Student: The target is a bacterial HD/PDEase domain-containing protein, or possibly one domain of it: MCTELDQHIKNKILLILKKSPIPEDYEHALNVLKWVENLKPDSDIALQVAALGHDIERALPVEKVKRVDFASYDDFKRAHSENSARIMQKLLSEYPIPRNIIEKVVYLITYHEIGKDGDLDLNILKDADSLSFFEVNLPHYFNREGLRETYSRMLWGYRRLSEGAKVYLKNFHYNKDILNRFLKIVRSK

The starting minibinder has 67 residues: MLTEEEEDALIREYAEEMVNATDDDSFQAAFDKAEALIASASSRRSRRRLNRELIEALDAADERNNR

This is the structural model for those sequences.
Amino acid sequence: MCTELDQHIKNKILLILKKSPIPEDYEHALNVLKWVENLKPDSDIALQVAALGHDIERALPVEKVKRVDFASYDDFKRAHSENSARIMQKLLSEYPIPRNIIEKVVYLITYHEIGKDGDLDLNILKDADSLSFFEVNLPHYFNREGLRETYSRMLWGYRRLSEGAKVYLKNFHYNKDILNRFLKIVRSK
Amino acid sequence: MLTEEEEDALIREYAEEMVNATDDDSFQAAFDKAEALIASASSRRSRRRLNRELIEALDAADERNNR
């Protein structure tokens, strides 16, 4: 896949994300890509595209899954990942992208919430996504969801990080002291 | 049988306890009290109001403390 096509695909995904009703989604996608590149400087195009597009369903309110329809957060996140993978497969199929690249993007998005032992790229995406939640999404999530939901979400996001990725959280700081207190407590669990 | 004013006063008190807590156990105890008060509220509207009041009180404490 040529560099011009690579950039065109990334720009297309970002254009869709700019229309998300969730204001931080665009920044989150860029930040996940930033973390992917930091954690794996030789990341391939499939991993980079997966980073940008993993939340694509959120930009499409009619098509997105809804948290209230699921008994557990894990079931919701799985459905969310599967739906984003479906949308990305459909989008990428409109371009002359090698089939194996599309299949890798779909695989990475589908399973990025949980990861898989021994799967380096998948676990890089999982870690990048969770680090970006703490860095970008967390203050917005707090303003919408309140203390209990935010604390619970921080525990979930922390526990899904690899041990090597958890160390990056020690340098995170927030304007709201309550979030700094939550982060300290969560990191001690 | 707490009035809205009494609930608001309690939630603000618990917010101050969270802010002023010197250790994690004291912080957790204040957080648990705030959450118990919210959970005991008679309606979803009241729970949303108390969550908002708690956040506003924490924000006010942040502004006073000047980081």

Where does it sit?

Tutor: On a mostly helical site, where the target's L147, Y151, I178, F182 and I185 lie among charged R148, K176, D177, R181 and K184. Residues numbered above 100 here are the target's; the rest are the binder's. Every structure and binding effect is a model's prediction, untested by experiment.

Student: Could Q to H at position 28 cost the binder some grip?

Tutor: Yes, the predicted grip loosens greatly. Q28 only grazes Y151 and I185, and with histidine the binder cannot be placed reliably. Such slight contacts hardly explain the loss.

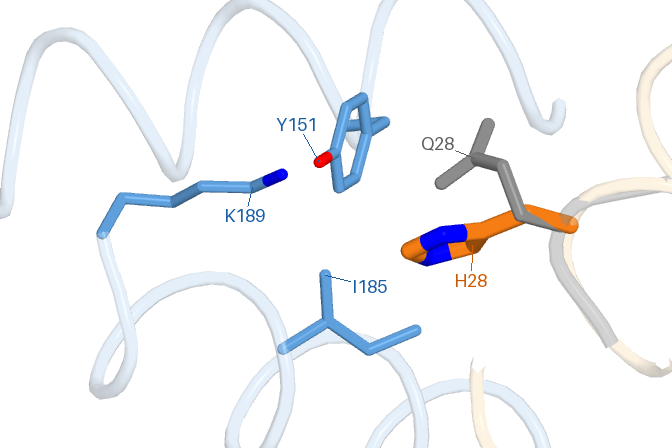
Q to H at position 28 near Y151 and I185, overlaid on the earlier pose, with the old side chain gray, the new orange and target residues blue. In every panel, a dashed line is a polar contact in that particular model; the description keeps to bonds found in a majority of the models.

Student: Does D to E at position 62 make a weaker binder?

Tutor: Yes, far weaker in the prediction. D62 hydrogen-bonds to the backbone of D177, despite their like charges. Glutamate gives no dependable pose, perhaps because its extra length fits poorly in this design.

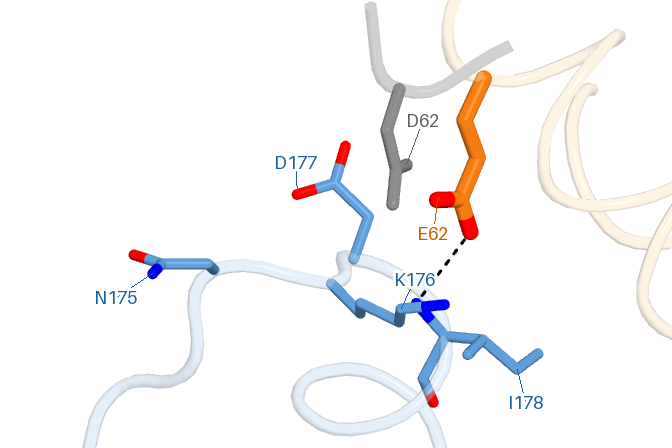
D to E at position 62, beside K176, D177 and I178.

Student: Is the interaction reinforced by A to F at position 21, F to Y at 31, D to A at 59 and D to S at 62?

Tutor: No, it is predicted to be badly undermined, with no clear placement. Adding a hydroxyl where F31 meets L147, Y151 and F182 may hurt, as may removing D59's salt bridge to K176.

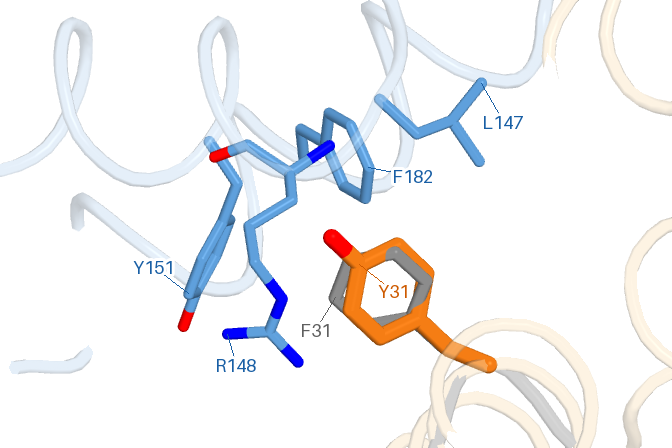
F to Y at position 31 among L147, Y151 and F182, overlaid on the earlier pose.

Student: What's the verdict on Q to M at position 28 with E to L at 35?

Tutor: Favourable: predicted binding improves, making this the current lead. M28 rests against Y151 and I185, which glutamine only brushes. L35 gives up a salt bridge but still touches R148, while D23 and D24 gain polar contacts with R181. Better nonpolar packing may help, though neither substitution is isolated.

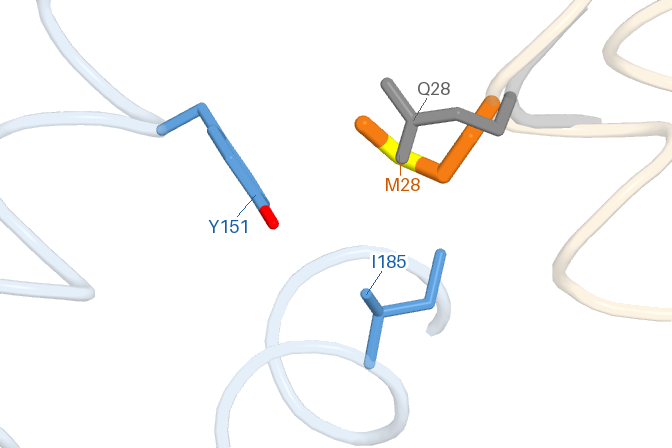
Q to M at position 28, beside Y151 and I185.

Student: On that lead, is D to I at position 24 a gain or a loss?

Tutor: A large predicted loss. D24 forms salt bridges with R181 and K184. Isoleucine cannot, which may be why no reliable pose emerges.

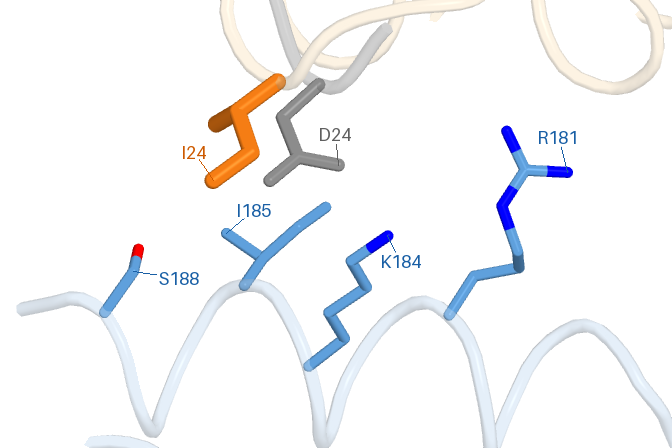
D to I at position 24, near R181, K184 and I185.

Student: Would A to Y at position 21, D to E at 24, L to W at 35 and D to Y at 59 tighten or loosen the grip?

Tutor: Loosen it sharply, by prediction, leaving the placement uncertain. The rings may crowd R181 and R148, and tyrosine cannot keep D59's salt bridge to K176.

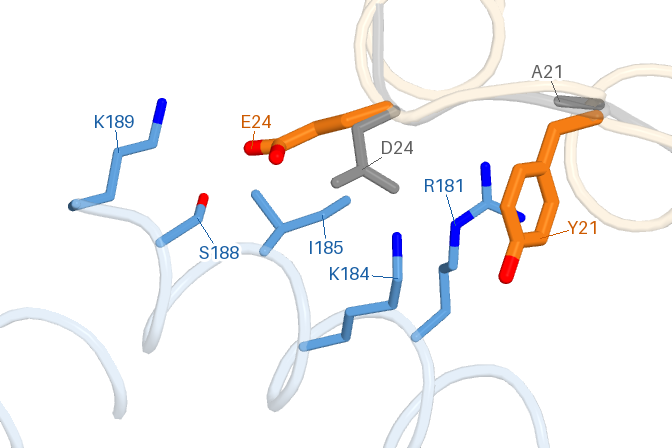
D to E at position 24 and A to Y at 21 near R181 and K184, overlaid on the earlier pose.

Student: Could D to P at position 23, F to H at 27, and D to E at both 59 and 62 cost some grip?

Tutor: Yes, much of the modelled grip goes, along with any trustworthy pose. Histidine may be too polar for F27's place among I178, F182 and I185, and proline may distort the loop that hydrogen-bonds to R181.

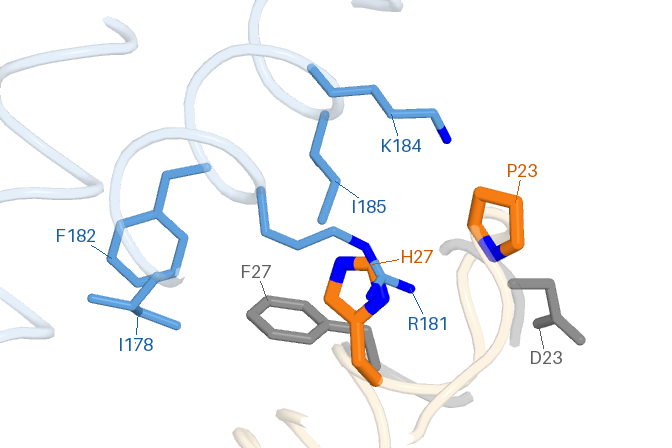
F to H at position 27 and D to P at 23 near I178, R181 and F182, overlaid on the earlier pose.

Student: Does F to L at position 27 with D to G at 62 weaken binding?

Tutor: Yes, predicted binding is far weaker, with no settled pose. Leucine offers I178 and F182 less surface, while glycine removes the side chain touching D177 and may destabilize the helix. This round cannot separate the two.

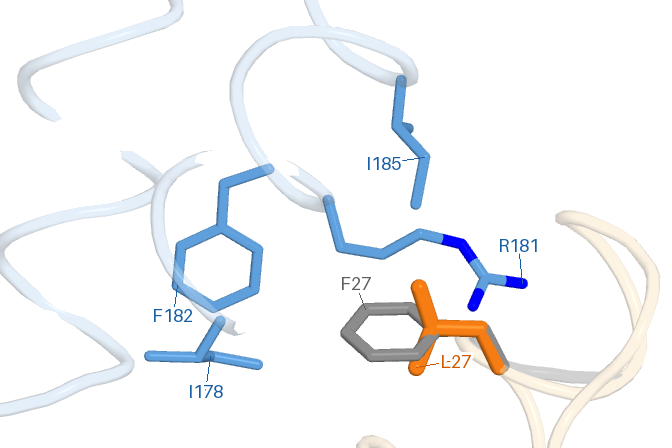
F to L at position 27 near I178, F182 and I185, overlaid on the earlier pose.

Student: Is the interaction likely reinforced by F to Y at position 27 with I to F at 55?

Tutor: No, it is expected to suffer badly, and the placement is unclear. The hydroxyl may not suit F27's largely nonpolar surroundings, or the new ring may fit poorly where I55 meets F142 and L147.

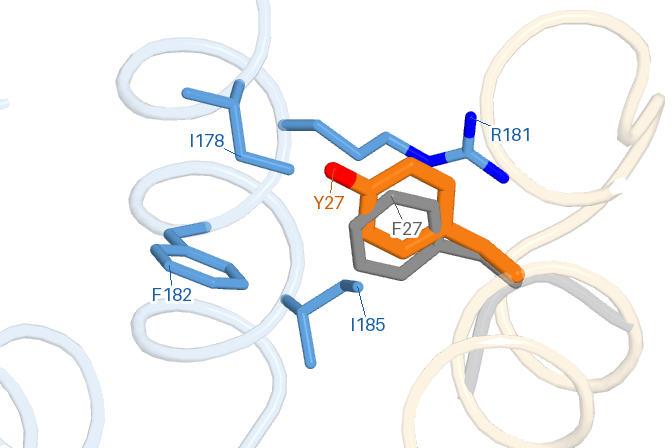
F to Y at position 27 near I178, F182 and I185, overlaid on the earlier pose.

Student: What's the verdict on A to I at position 21, L to F at 35, D to G at 62 and N to Y at 66?

Tutor: Unfavourable, with far weaker predicted binding and no convincing pose. Larger groups arrive beside R181, R148 and D177, and position 62 again loses its side chain. Any of these could contribute.

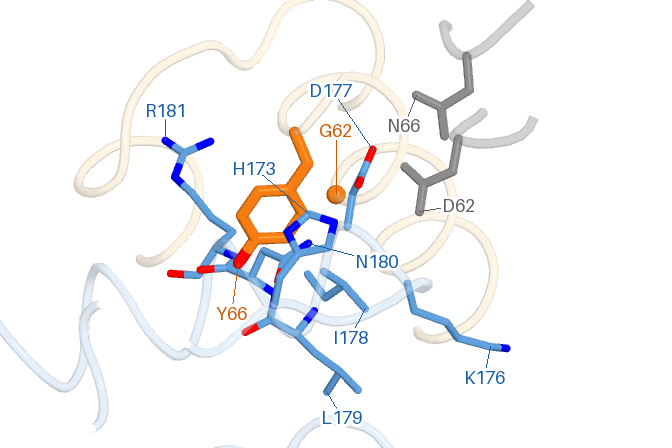
N to Y at position 66 and D to G at 62 near K176 and D177, overlaid on the earlier pose.

Student: Is L to V at position 37 a gain or a loss?

Tutor: A large computed loss, and the binder sits differently. Neither residue consistently touches the target, so contacts don't explain it. Valine may support the binder's helix less well.

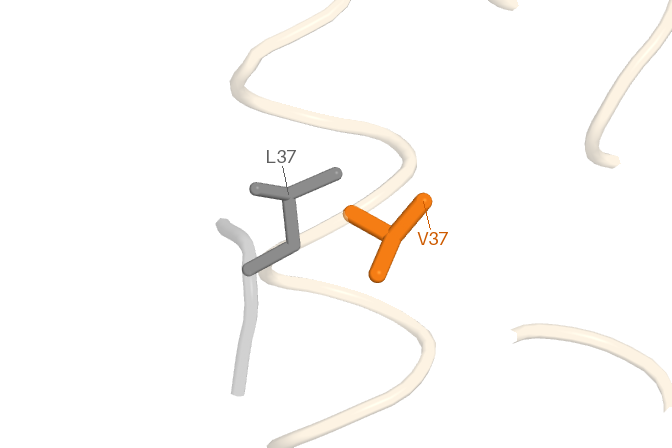
L to V at position 37, with no target residue close enough to draw.

Student: Would F to L at position 27 alone tighten or loosen the grip?

Tutor: Tighten it, the model predicts, so this becomes the current lead. L27 keeps R181 and I185 but leaves I178 and F182. M18 gains contacts with L147 and R181, and F31 with R148, while D23 and D24 lose their bonds to R181 and I55 leaves L147. The smaller side chain may let the interface resettle. This also implicates G62 in the earlier pair's loss.

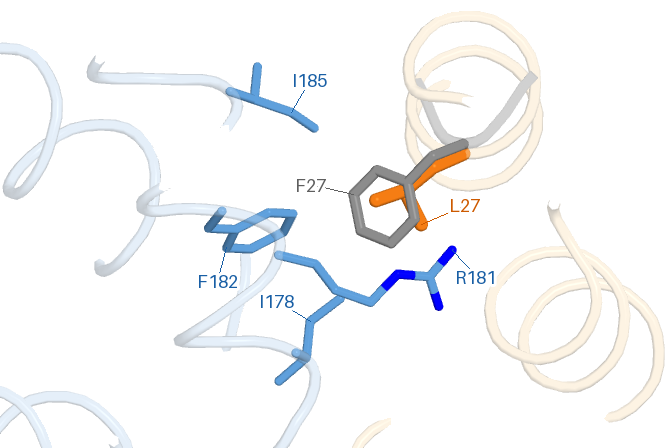
F to L at position 27, near I178, R181, F182 and I185.

Student: Could D to Y at position 24, M to Y at 28, L to Q at 35 and L to I at 58 cost some grip?

Tutor: Yes, the predicted grip loosens greatly, and the pose shifts. Position 24 abandons K184 for R148, Y151 and F182, Y28 moves to L147, Q35 loses R148, and I58 moves to D177. The rings may not fit the previous arrangement.

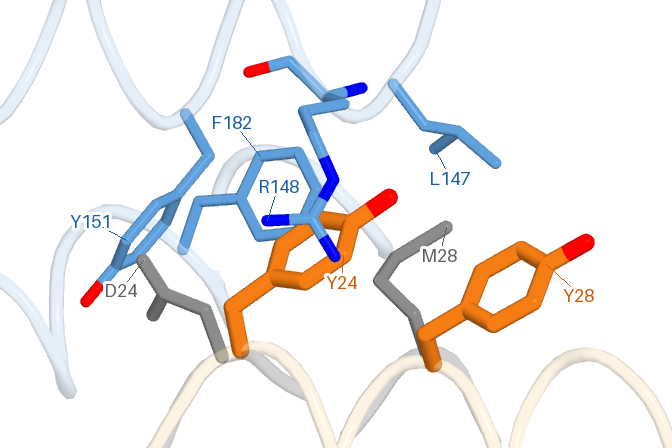
D to Y at position 24 and M to Y at 28 near L147, R148 and Y151, with the old binder overlaid on the new pose.

Student: Does A to D at position 39 make a weaker binder?

Tutor: Stronger, in fact, by prediction, and it becomes the current lead. Alanine makes no lasting target contact, whereas aspartate forms a salt bridge with R148, the likely source of the gain.

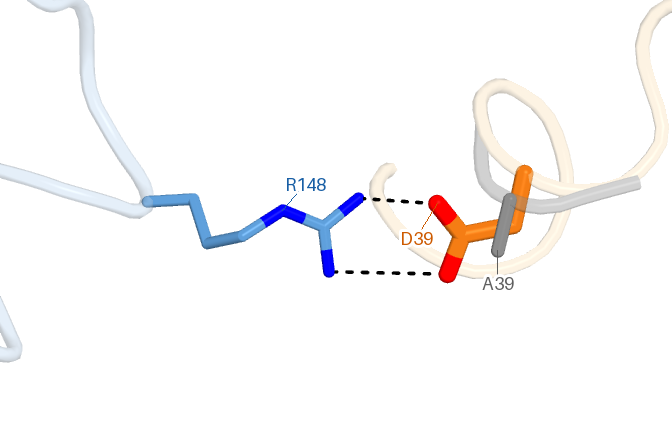
A to D at position 39, beside R148.

Student: Is the interaction reinforced by A to S at position 21, I to K at 55, L to V at 58 and D to E at 62?

Tutor: Yes, it is predicted to be, and all four enter the current lead. S21 adds a hydrogen bond to R181. Where I55 touches only F142, K55 also lies along N143, G146 and L147 and hydrogen-bonds to N143, despite positive K176 nearby. V58 keeps L147 and I178, and E62 bonds to the backbone of I178 as well as D177. L35 and N51 gain hydrogen bonds to R148 and E145. Credit cannot be divided, but E62's earlier loss suggests that context matters.

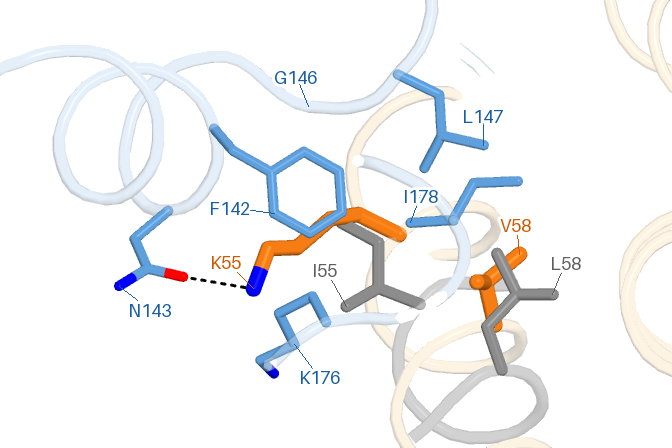
I to K at position 55 and L to V at 58, near F142, N143, L147 and I178.

Student: What's the verdict on S to E at position 21?

Tutor: Neutral: predicted binding is about unchanged, so the lead stays. E21 keeps the backbone bond to R181 but loses serine's additional one. M18's bond to R181 and L27's contact with I185 also go, perhaps offset by a salt bridge from D24 to R181.

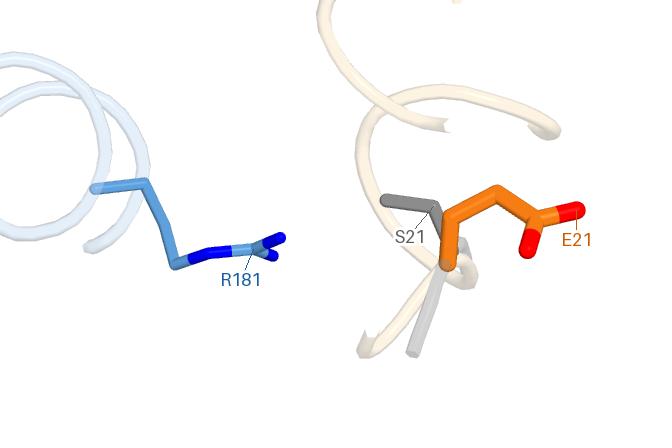
S to E at position 21, beside R181.

Student: Is K to Y at position 55 a gain or a loss?

Tutor: Seemingly a wash in the model, so K55 stays. Tyrosine loses G146 and avoids the like charge near K176, but retains F142, L147 and the hydrogen bond to N143, apparently doing much the same job.

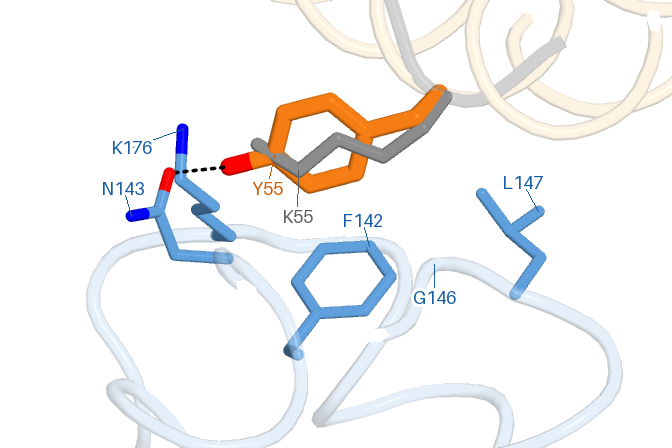
K to Y at position 55, near F142, N143 and L147.

Student: Would D to W at position 24 tighten or loosen the grip?

Tutor: Loosen it, by prediction. Tryptophan lies against K184, I185 and S188, but that packing apparently cannot replace the salt bridge to K184.

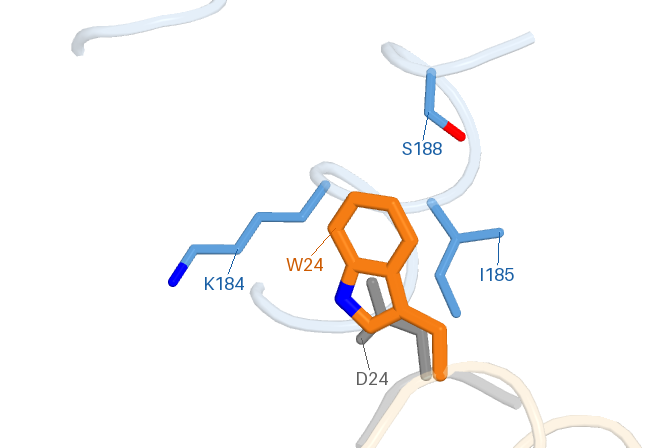
D to W at position 24, beside K184, I185 and S188.

Student: Which design comes out best, and what does this target want?

Tutor: The current lead, predicted to bind far better than the start, carries S21, L27, M28, L35, D39, K55, V58 and E62: MLTEEEEDALIREYAEEMVNSTDDDSLMAAFDKALALIDSASSRRSRRRLNRELKEAVDAAEERNNR

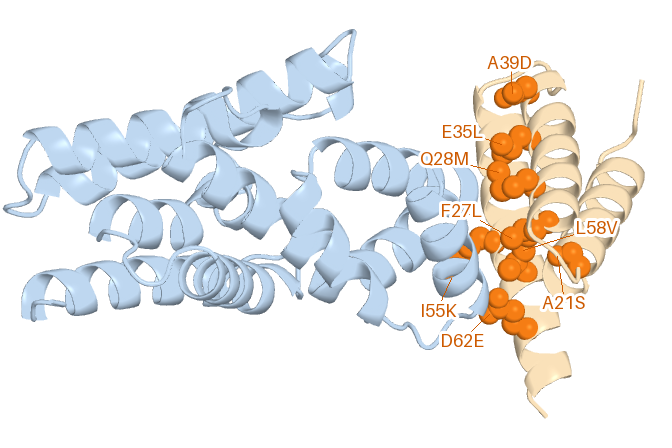
The final complex, with the target pale blue, the binder pale orange and side chains that differ from the start as orange spheres.

Tutor: The predictions favor a nonpolar centre, with the binder's M18, L27, M28, F31, L54 and V58 covering the target's L147, Y151, I178, F182 and I185. Around it, they favor acids facing basic residues: D24 with K184, D39 with R148 and D59 with K176. Position 55 accepts lysine or tyrosine, both able to pack and hydrogen-bond, while S21 bonds to R181 and E62 to the backbone of D177 and I178.

They disfavor hydrophobic replacements for D24, histidine at 28, valine at 37 and probably glycine at 62. Polar rings at 27 also look risky, though they appear only alongside other substitutions.